# Reading the interface between a minibinder and a Helicobacter endonuclease

The starting design is a 79-residue minibinder that lays two helices against a type II restriction endonuclease from Helicobacter. All structures and outcomes here are computed rather than measured, with each edit judged by comparing predicted interfaces.

The target, possibly a single domain of the enzyme: MQGISYMIDSTNKALSDEIISLVEQILDSKAKDPTTDTKELESKIDNLVYKLYNLTESEIKTIEGK

The starting binder: SLLLRLQKLFGYWFRRKARKNPKLSPAQKRIFLRMIREVKIELENIKEYVQKMDDEDIKELHKEVSEEFDELEKIYENK

Here is the predicted structure of the unmutated complex.
């Protein structure tokens, strides 16, 4: 089982870059206004993390409390 | 390095998840710990390469992220 290793290869670079961009957007928004609502960006990050870790639909439901 | 930056951001993600979920079911805990432990394995796999790099910022980042994931494992084990 090689879960995390392969998410770092070149085929996952685009997903990794998108996660980095989204986190940078959150940090920039919070620096300008610490009360900024970032829930939508955080939800997008969650979905990309699930994809990079190759979580099954069942595992995703479990993590999200269902 | 892209890899270490991503692993630091996963640290951020896991901390936010821990804060938003004060309690975890046993099934949730198992999934999160598996994910954390996979990152720890990758951090160990790259350690030799990082230590050979002529870049003190990267060496410090690797140490910082490694320590963060050791702490994250303890946090999630105690949930």
């Amino acid at each position: 089982m090689q879960g995390i290793s392969y998410m770092i290869d070149s085929t996952n670079k685009a997903l990794s870059d998108e996660i980095i961009s989204l986190v940078e957007q959150i940090l920039d928004s919070k620096a300008k206004d610490p009360t900024t609502d970032t829930k939508e960006l955080e939800s997008k990050i969650d979905n990309l993390v699930y994809k990079l870790y190759n979580l099954t639909e069942s595992e995703i439901k479990t993590i999200e409390g269902k | 390095s892209l890899l270490l930056r991503l692993q630091k951001l996963f640290g951020y993600w896991f901390r936010r998840k821990a804060r938003k979920n004060p309690k975890l079911s046993p099934a949730q805990k198992r999934i999160f710990l598996r994910m954390i432990r996979e990152v720890k394995i990758e951090l160990e796999n790259i350690k030799e390469y990082v230590q050979k790099m002529d870049d003190e910022d990267i060496k410090e980042l690797h140490k910082e992220v490694s320590e963060e994931f050791d702490e994250l494992e303890k946090i999630y084990e105690n949930k």

On the binder's first helix, L6, L9, F10 and W13 cover a hydrophobic stretch that includes target I19, I20, V49 and Y53. Binder R16, K17 and K20 pair with the target's acidic E42 and D46. The second helix rests against target Y53, L55, E59, T62 and I63. Each variant adds one edit to the incumbent, the best design so far.

## The middle of the second helix

Is the R34M variant predicted to bind more strongly than the starting design? No, about equally. Binder R34 forms a salt bridge with target E59, while methionine finds no lasting partner. The bridge appears to contribute little, though with nothing gained, R34 stays.

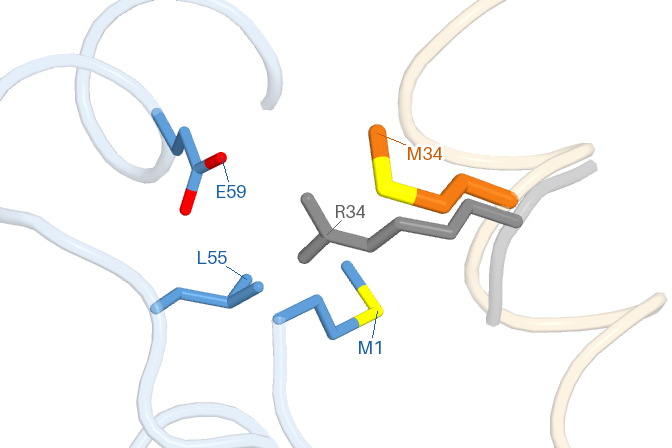
R34M near target L55 and E59, with the old side chain in gray, the new one in orange and target residues in blue. In every panel, a dashed line is a polar contact in that particular model; the description keeps to bonds found in a majority of the models.

Would R34H make the binder better? Probably not; the prediction looks unchanged. Histidine also gives up the bridge to target E59, while farther along, binder E42 picks up target I4. The charge pair again seems dispensable, as solvent-exposed ones often are.

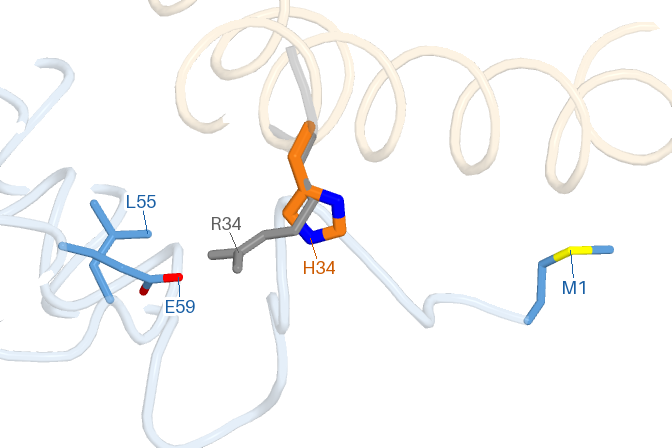
R34H beside target L55 and E59.

What is M35V likely to do to binding? It is predicted to diminish it, so M35 stays. The binder's methionine lies against both target Y53 and L55, but valine reaches only Y53. A short, branched side chain probably cannot span the two.

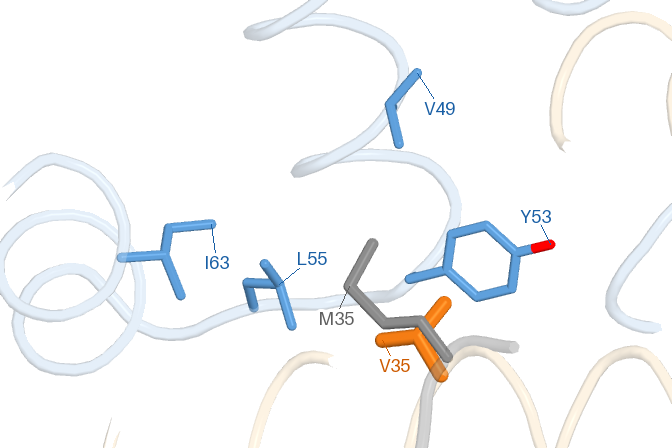
M35V with target V49, Y53, L55 and I63.

Suppose E38F were swapped in: would that be an upgrade? No, the predicted result is more of a wash. Binder E38 only grazes target G3 and Y53, whereas phenylalanine settles against G3, I4 and Y6. Meanwhile binder Q28 loses its hydrogen bond to the backbone of target I63, which may offset the new packing.

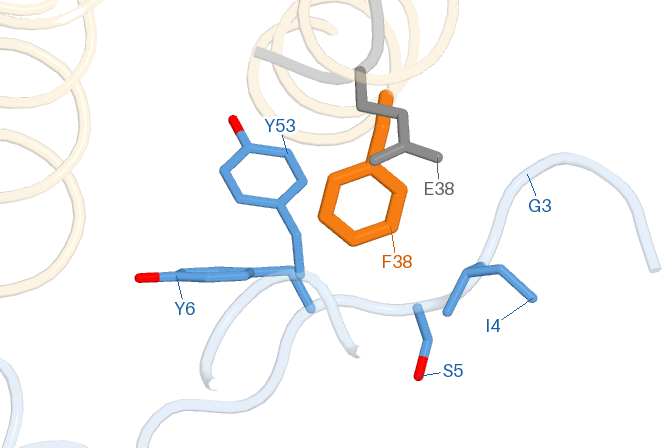
E38F among target G3, I4, Y6 and Y53.

## The flank of the first helix and the binder's tail

Is the Y12W variant a stronger binder than the incumbent? Yes, it is predicted to be stronger, and it becomes the new incumbent. Binder Y12 just brushes target I26, but tryptophan lies against V23, I26 and I45. Its larger ring system plausibly covers a hydrophobic patch that tyrosine leaves open.

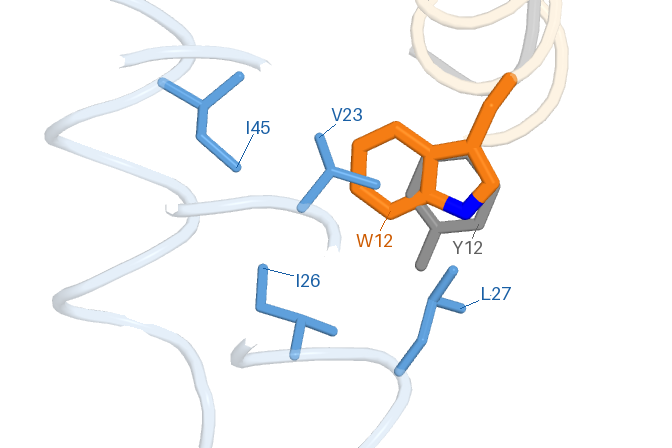
Y12W facing target V23, I26, L27 and I45.

Would K79N improve the binder? Probably not; computed binding looks the same. This is the binder's C-terminal residue, and neither lysine nor asparagine keeps any contact with the target.

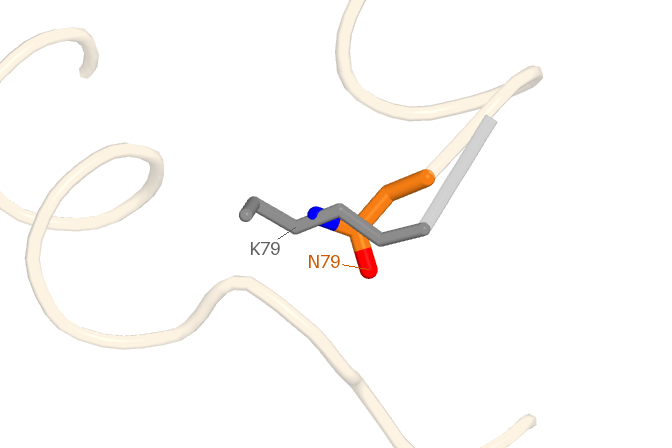
K79N, with no target residue near enough to show.

## Around target Y53 and I63

What is I31W expected to do to binding? Likely weaken it, so the edit is dropped. On the second helix, binder I31 fits against target E59, T62 and I63. Tryptophan keeps only I63 of these and takes up L55, which binder M35 loses. The bulky ring may be displacing its neighbor, and new contacts from binder R5 to target E24 and binder V39 to target I4 do not make up the difference.

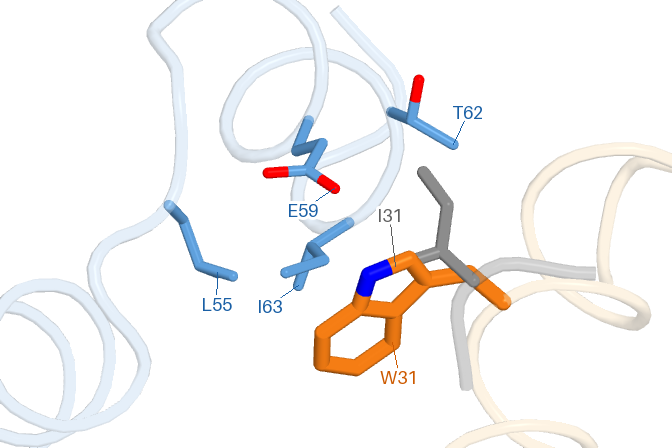
I31W with target L55, E59, T62 and I63.

Suppose F10L went into the first helix: would binding benefit? Yes, it is a predicted upgrade, and F10L joins Y12W in the incumbent. Binder F10 touches target M7, V49, L52 and Y53, and leucine keeps all but M7. Elsewhere, binder R5 gains a salt bridge to target E24, while binder L2 and W12 let go of target I8 and I45, respectively. Leucine may fit more comfortably, but the contacts alone do not explain the gain.

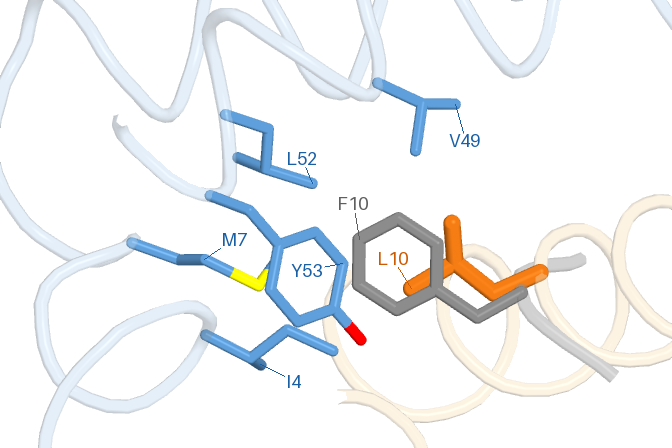
F10L among target M7, V49, L52 and Y53.

Does the Q28M variant bind more strongly in the model? No, it is equivalent. On the second helix, binder Q28 hydrogen-bonds to the backbone of target T62 and I63. Methionine cannot make those bonds but leans on both residues, apparently an even trade.

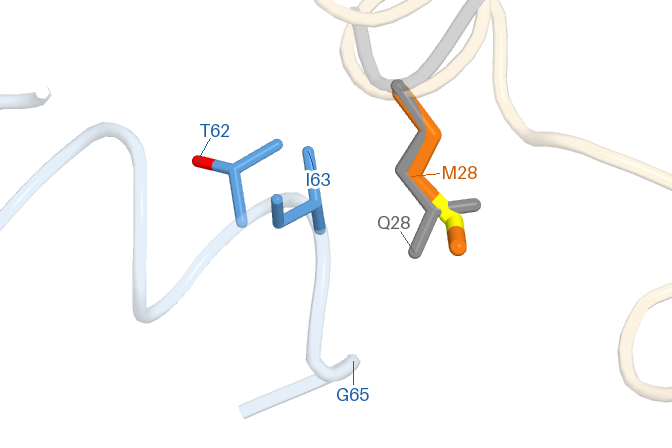
Q28M near target T62, I63 and G65.

## The start of the first helix

Would R5D make a better binder? Probably not; predicted binding holds steady. Binder R5 rests on target I20 and pairs with E24, whereas aspartate loses the bridge and hardly reaches I20. Since even a charge reversal is tolerated, that bridge is unlikely to explain the gain from F10L.

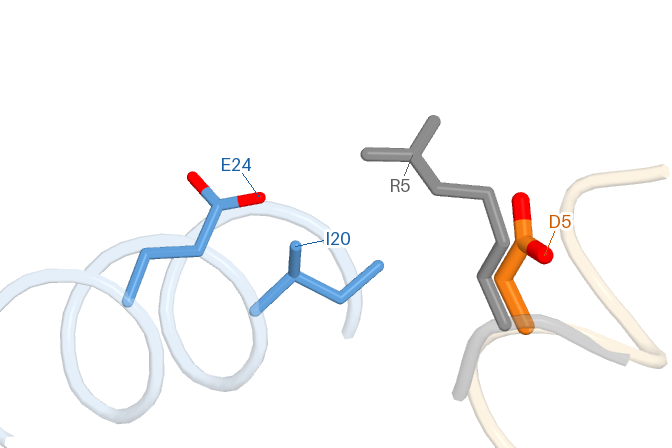
R5D beside target I20 and E24.

What is the likely effect of L6A? Predicted binding falls, and L6 stays. The binder's leucine sits against target S16 and I19, while alanine only skims M7, S16 and I20. Binder W12 also shifts, trading target L27 for I45. A lone methyl group probably leaves unfilled the space that leucine occupies.

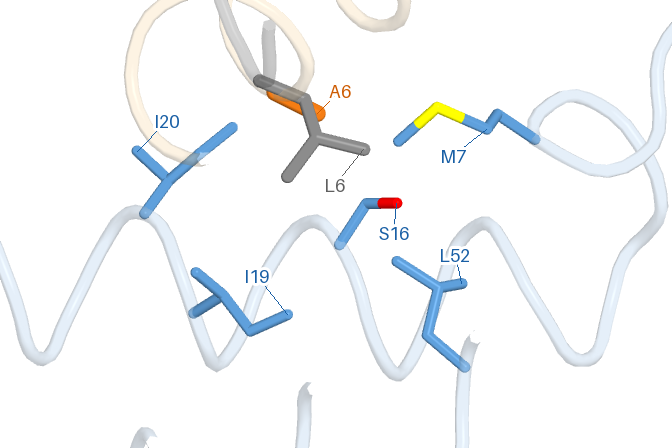
L6A with target M7, S16, I19, I20 and L52.

## The face of the second helix

Suppose F32Y were introduced: is that an upgrade? No, it is computed to be a wash. Either ring on the binder meets target I63, so the added hydroxyl seems to matter little. A new contact between binder E42 and target M7 brings no evident benefit.

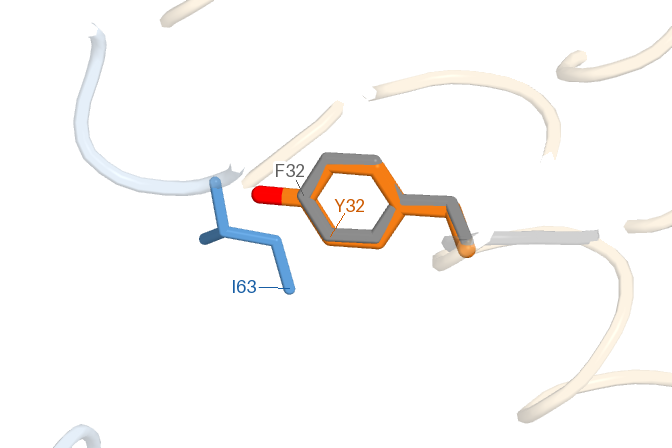
F32Y next to target I63.

Is the E38K variant expected to bind better than the incumbent? No, about the same. Lysine lies against target Y53, where the binder's glutamate only brushes G3, I4 and Y53. Binder L2 regains target I8, and binder W12 loses target L27. Neither an aromatic nor a positive side chain improves on glutamate here.

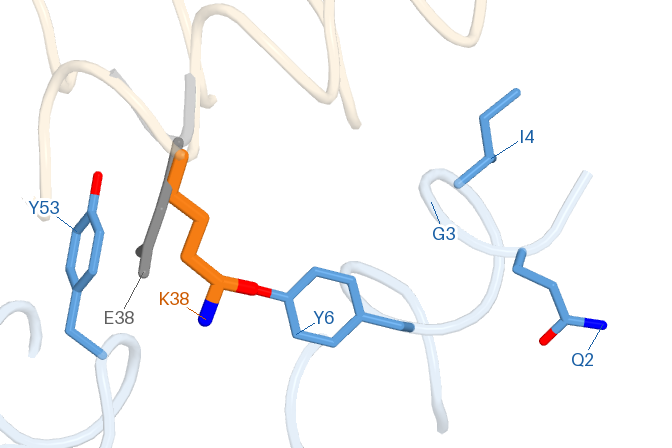
E38K near target G3, I4, Y6 and Y53.

## Along the first helix

Would L10V make the binder better? Probably not; the prediction is worse, and L10 is retained. Valine keeps target Y53 but loses V49 and L52. Binder V39 gains contact with that same tyrosine, while binder M35 loses its backbone hydrogen bond to it and binder W12 loses target L27. Taken with F10L, this suggests a preferred size, with phenylalanine too bulky and valine too short. Valine is also less suited to helices.

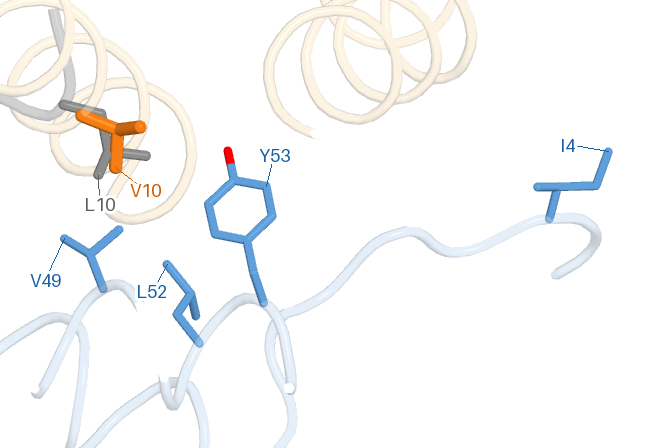
L10V facing target V49, L52 and Y53.

What is R16K likely to do to binding? Nothing, by the prediction. Binder R16 forms salt bridges with target E42 and D46, and lysine keeps the packing and bridge with E42 alone. Separately, the binder's own E42 meets target Y6. One charge pair seems sufficient at position 16.

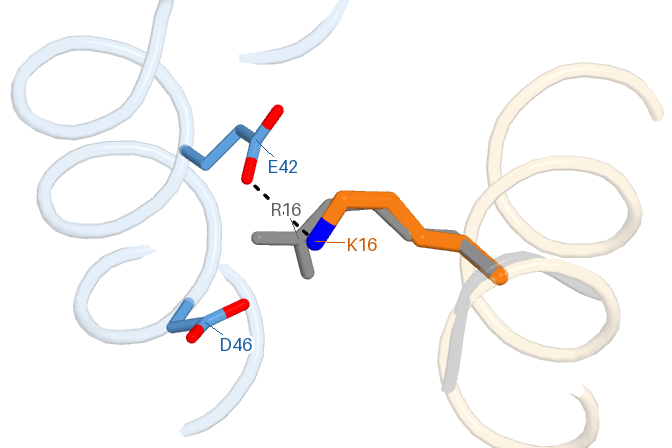
R16K with target E42 and D46.

Suppose L9A were swapped in: would that be an upgrade? Yes, predicted binding improves, and the edit enters the incumbent. Alanine touches target I20 and V23 just as leucine does. Binder I46 gains target I4, and binder W12 loses target L27. The smaller side chain may let the helices nest more easily, though the contacts do not settle the reason.

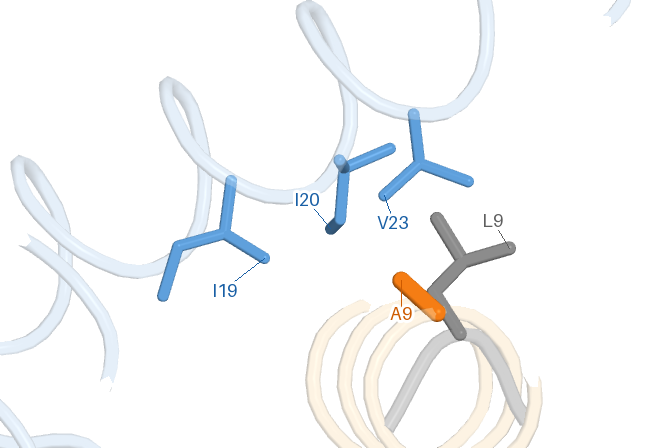
L9A against target I19, I20 and V23.

## The target's C-terminal end

Is the Q28V variant a stronger binder than the incumbent? No, it is modelled as equivalent, so Q28 remains. Valine still touches target T62 but gives up the hydrogen bonds to the T62 and I63 backbone. Binder W13 gains packing against target D46, while binder R16 loses its packing against target E42. As with Q28M, the hydrogen bonds appear optional.

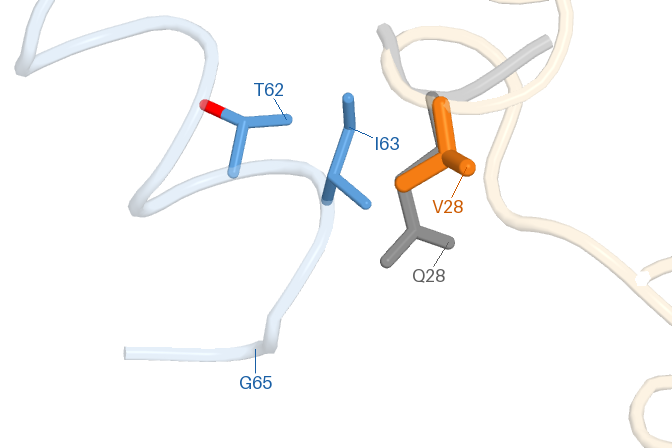
Q28V beside target T62, I63 and G65.

## What this target wants from a binder

The best design carries L9A, F10L and Y12W, and its confidently predicted interface ranks far above that of the start.

Its sequence: SLLLRLQKALGWWFRRKARKNPKLSPAQKRIFLRMIREVKIELENIKEYVQKMDDEDIKELHKEVSEEFDELEKIYENK

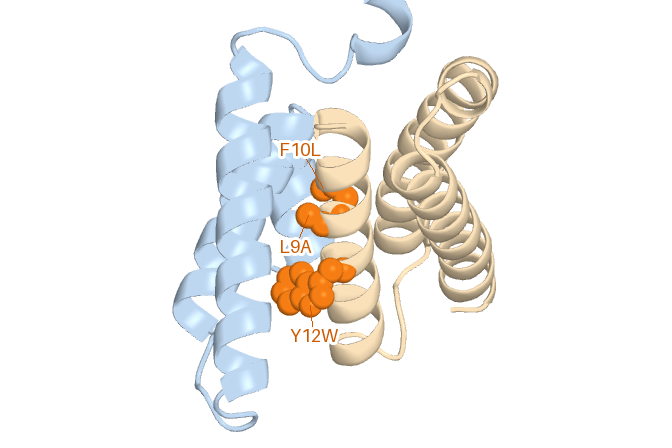
The final complex, with the target in pale blue, the binder in pale orange and the side chains changed by L9A, F10L and Y12W as orange spheres.

The predictions favor hydrophobic side chains sized to each site. On the binder's first helix, that means leucine at 6 against target S16 and I19, alanine at 9 against I20 and V23, leucine at 10 against V49, L52 and Y53, and tryptophan at 12 over V23, I26 and I45. On the second helix, they favor compact isoleucine at 31 near target T62 and I63, and methionine at 35 to span Y53 and L55.

Binder W13, K17 and K20 engage the region around target E42 and D46 in both the starting and final designs, though no variant tests them. Binder positions 5, 16, 28, 32, 34, 38 and 79 tolerate the edits tried, even those that remove a salt bridge or hydrogen bond.

The predictions argue against shortening binder positions 6 or 35, going from leucine to either valine or phenylalanine at 10, and placing a large ring at 31.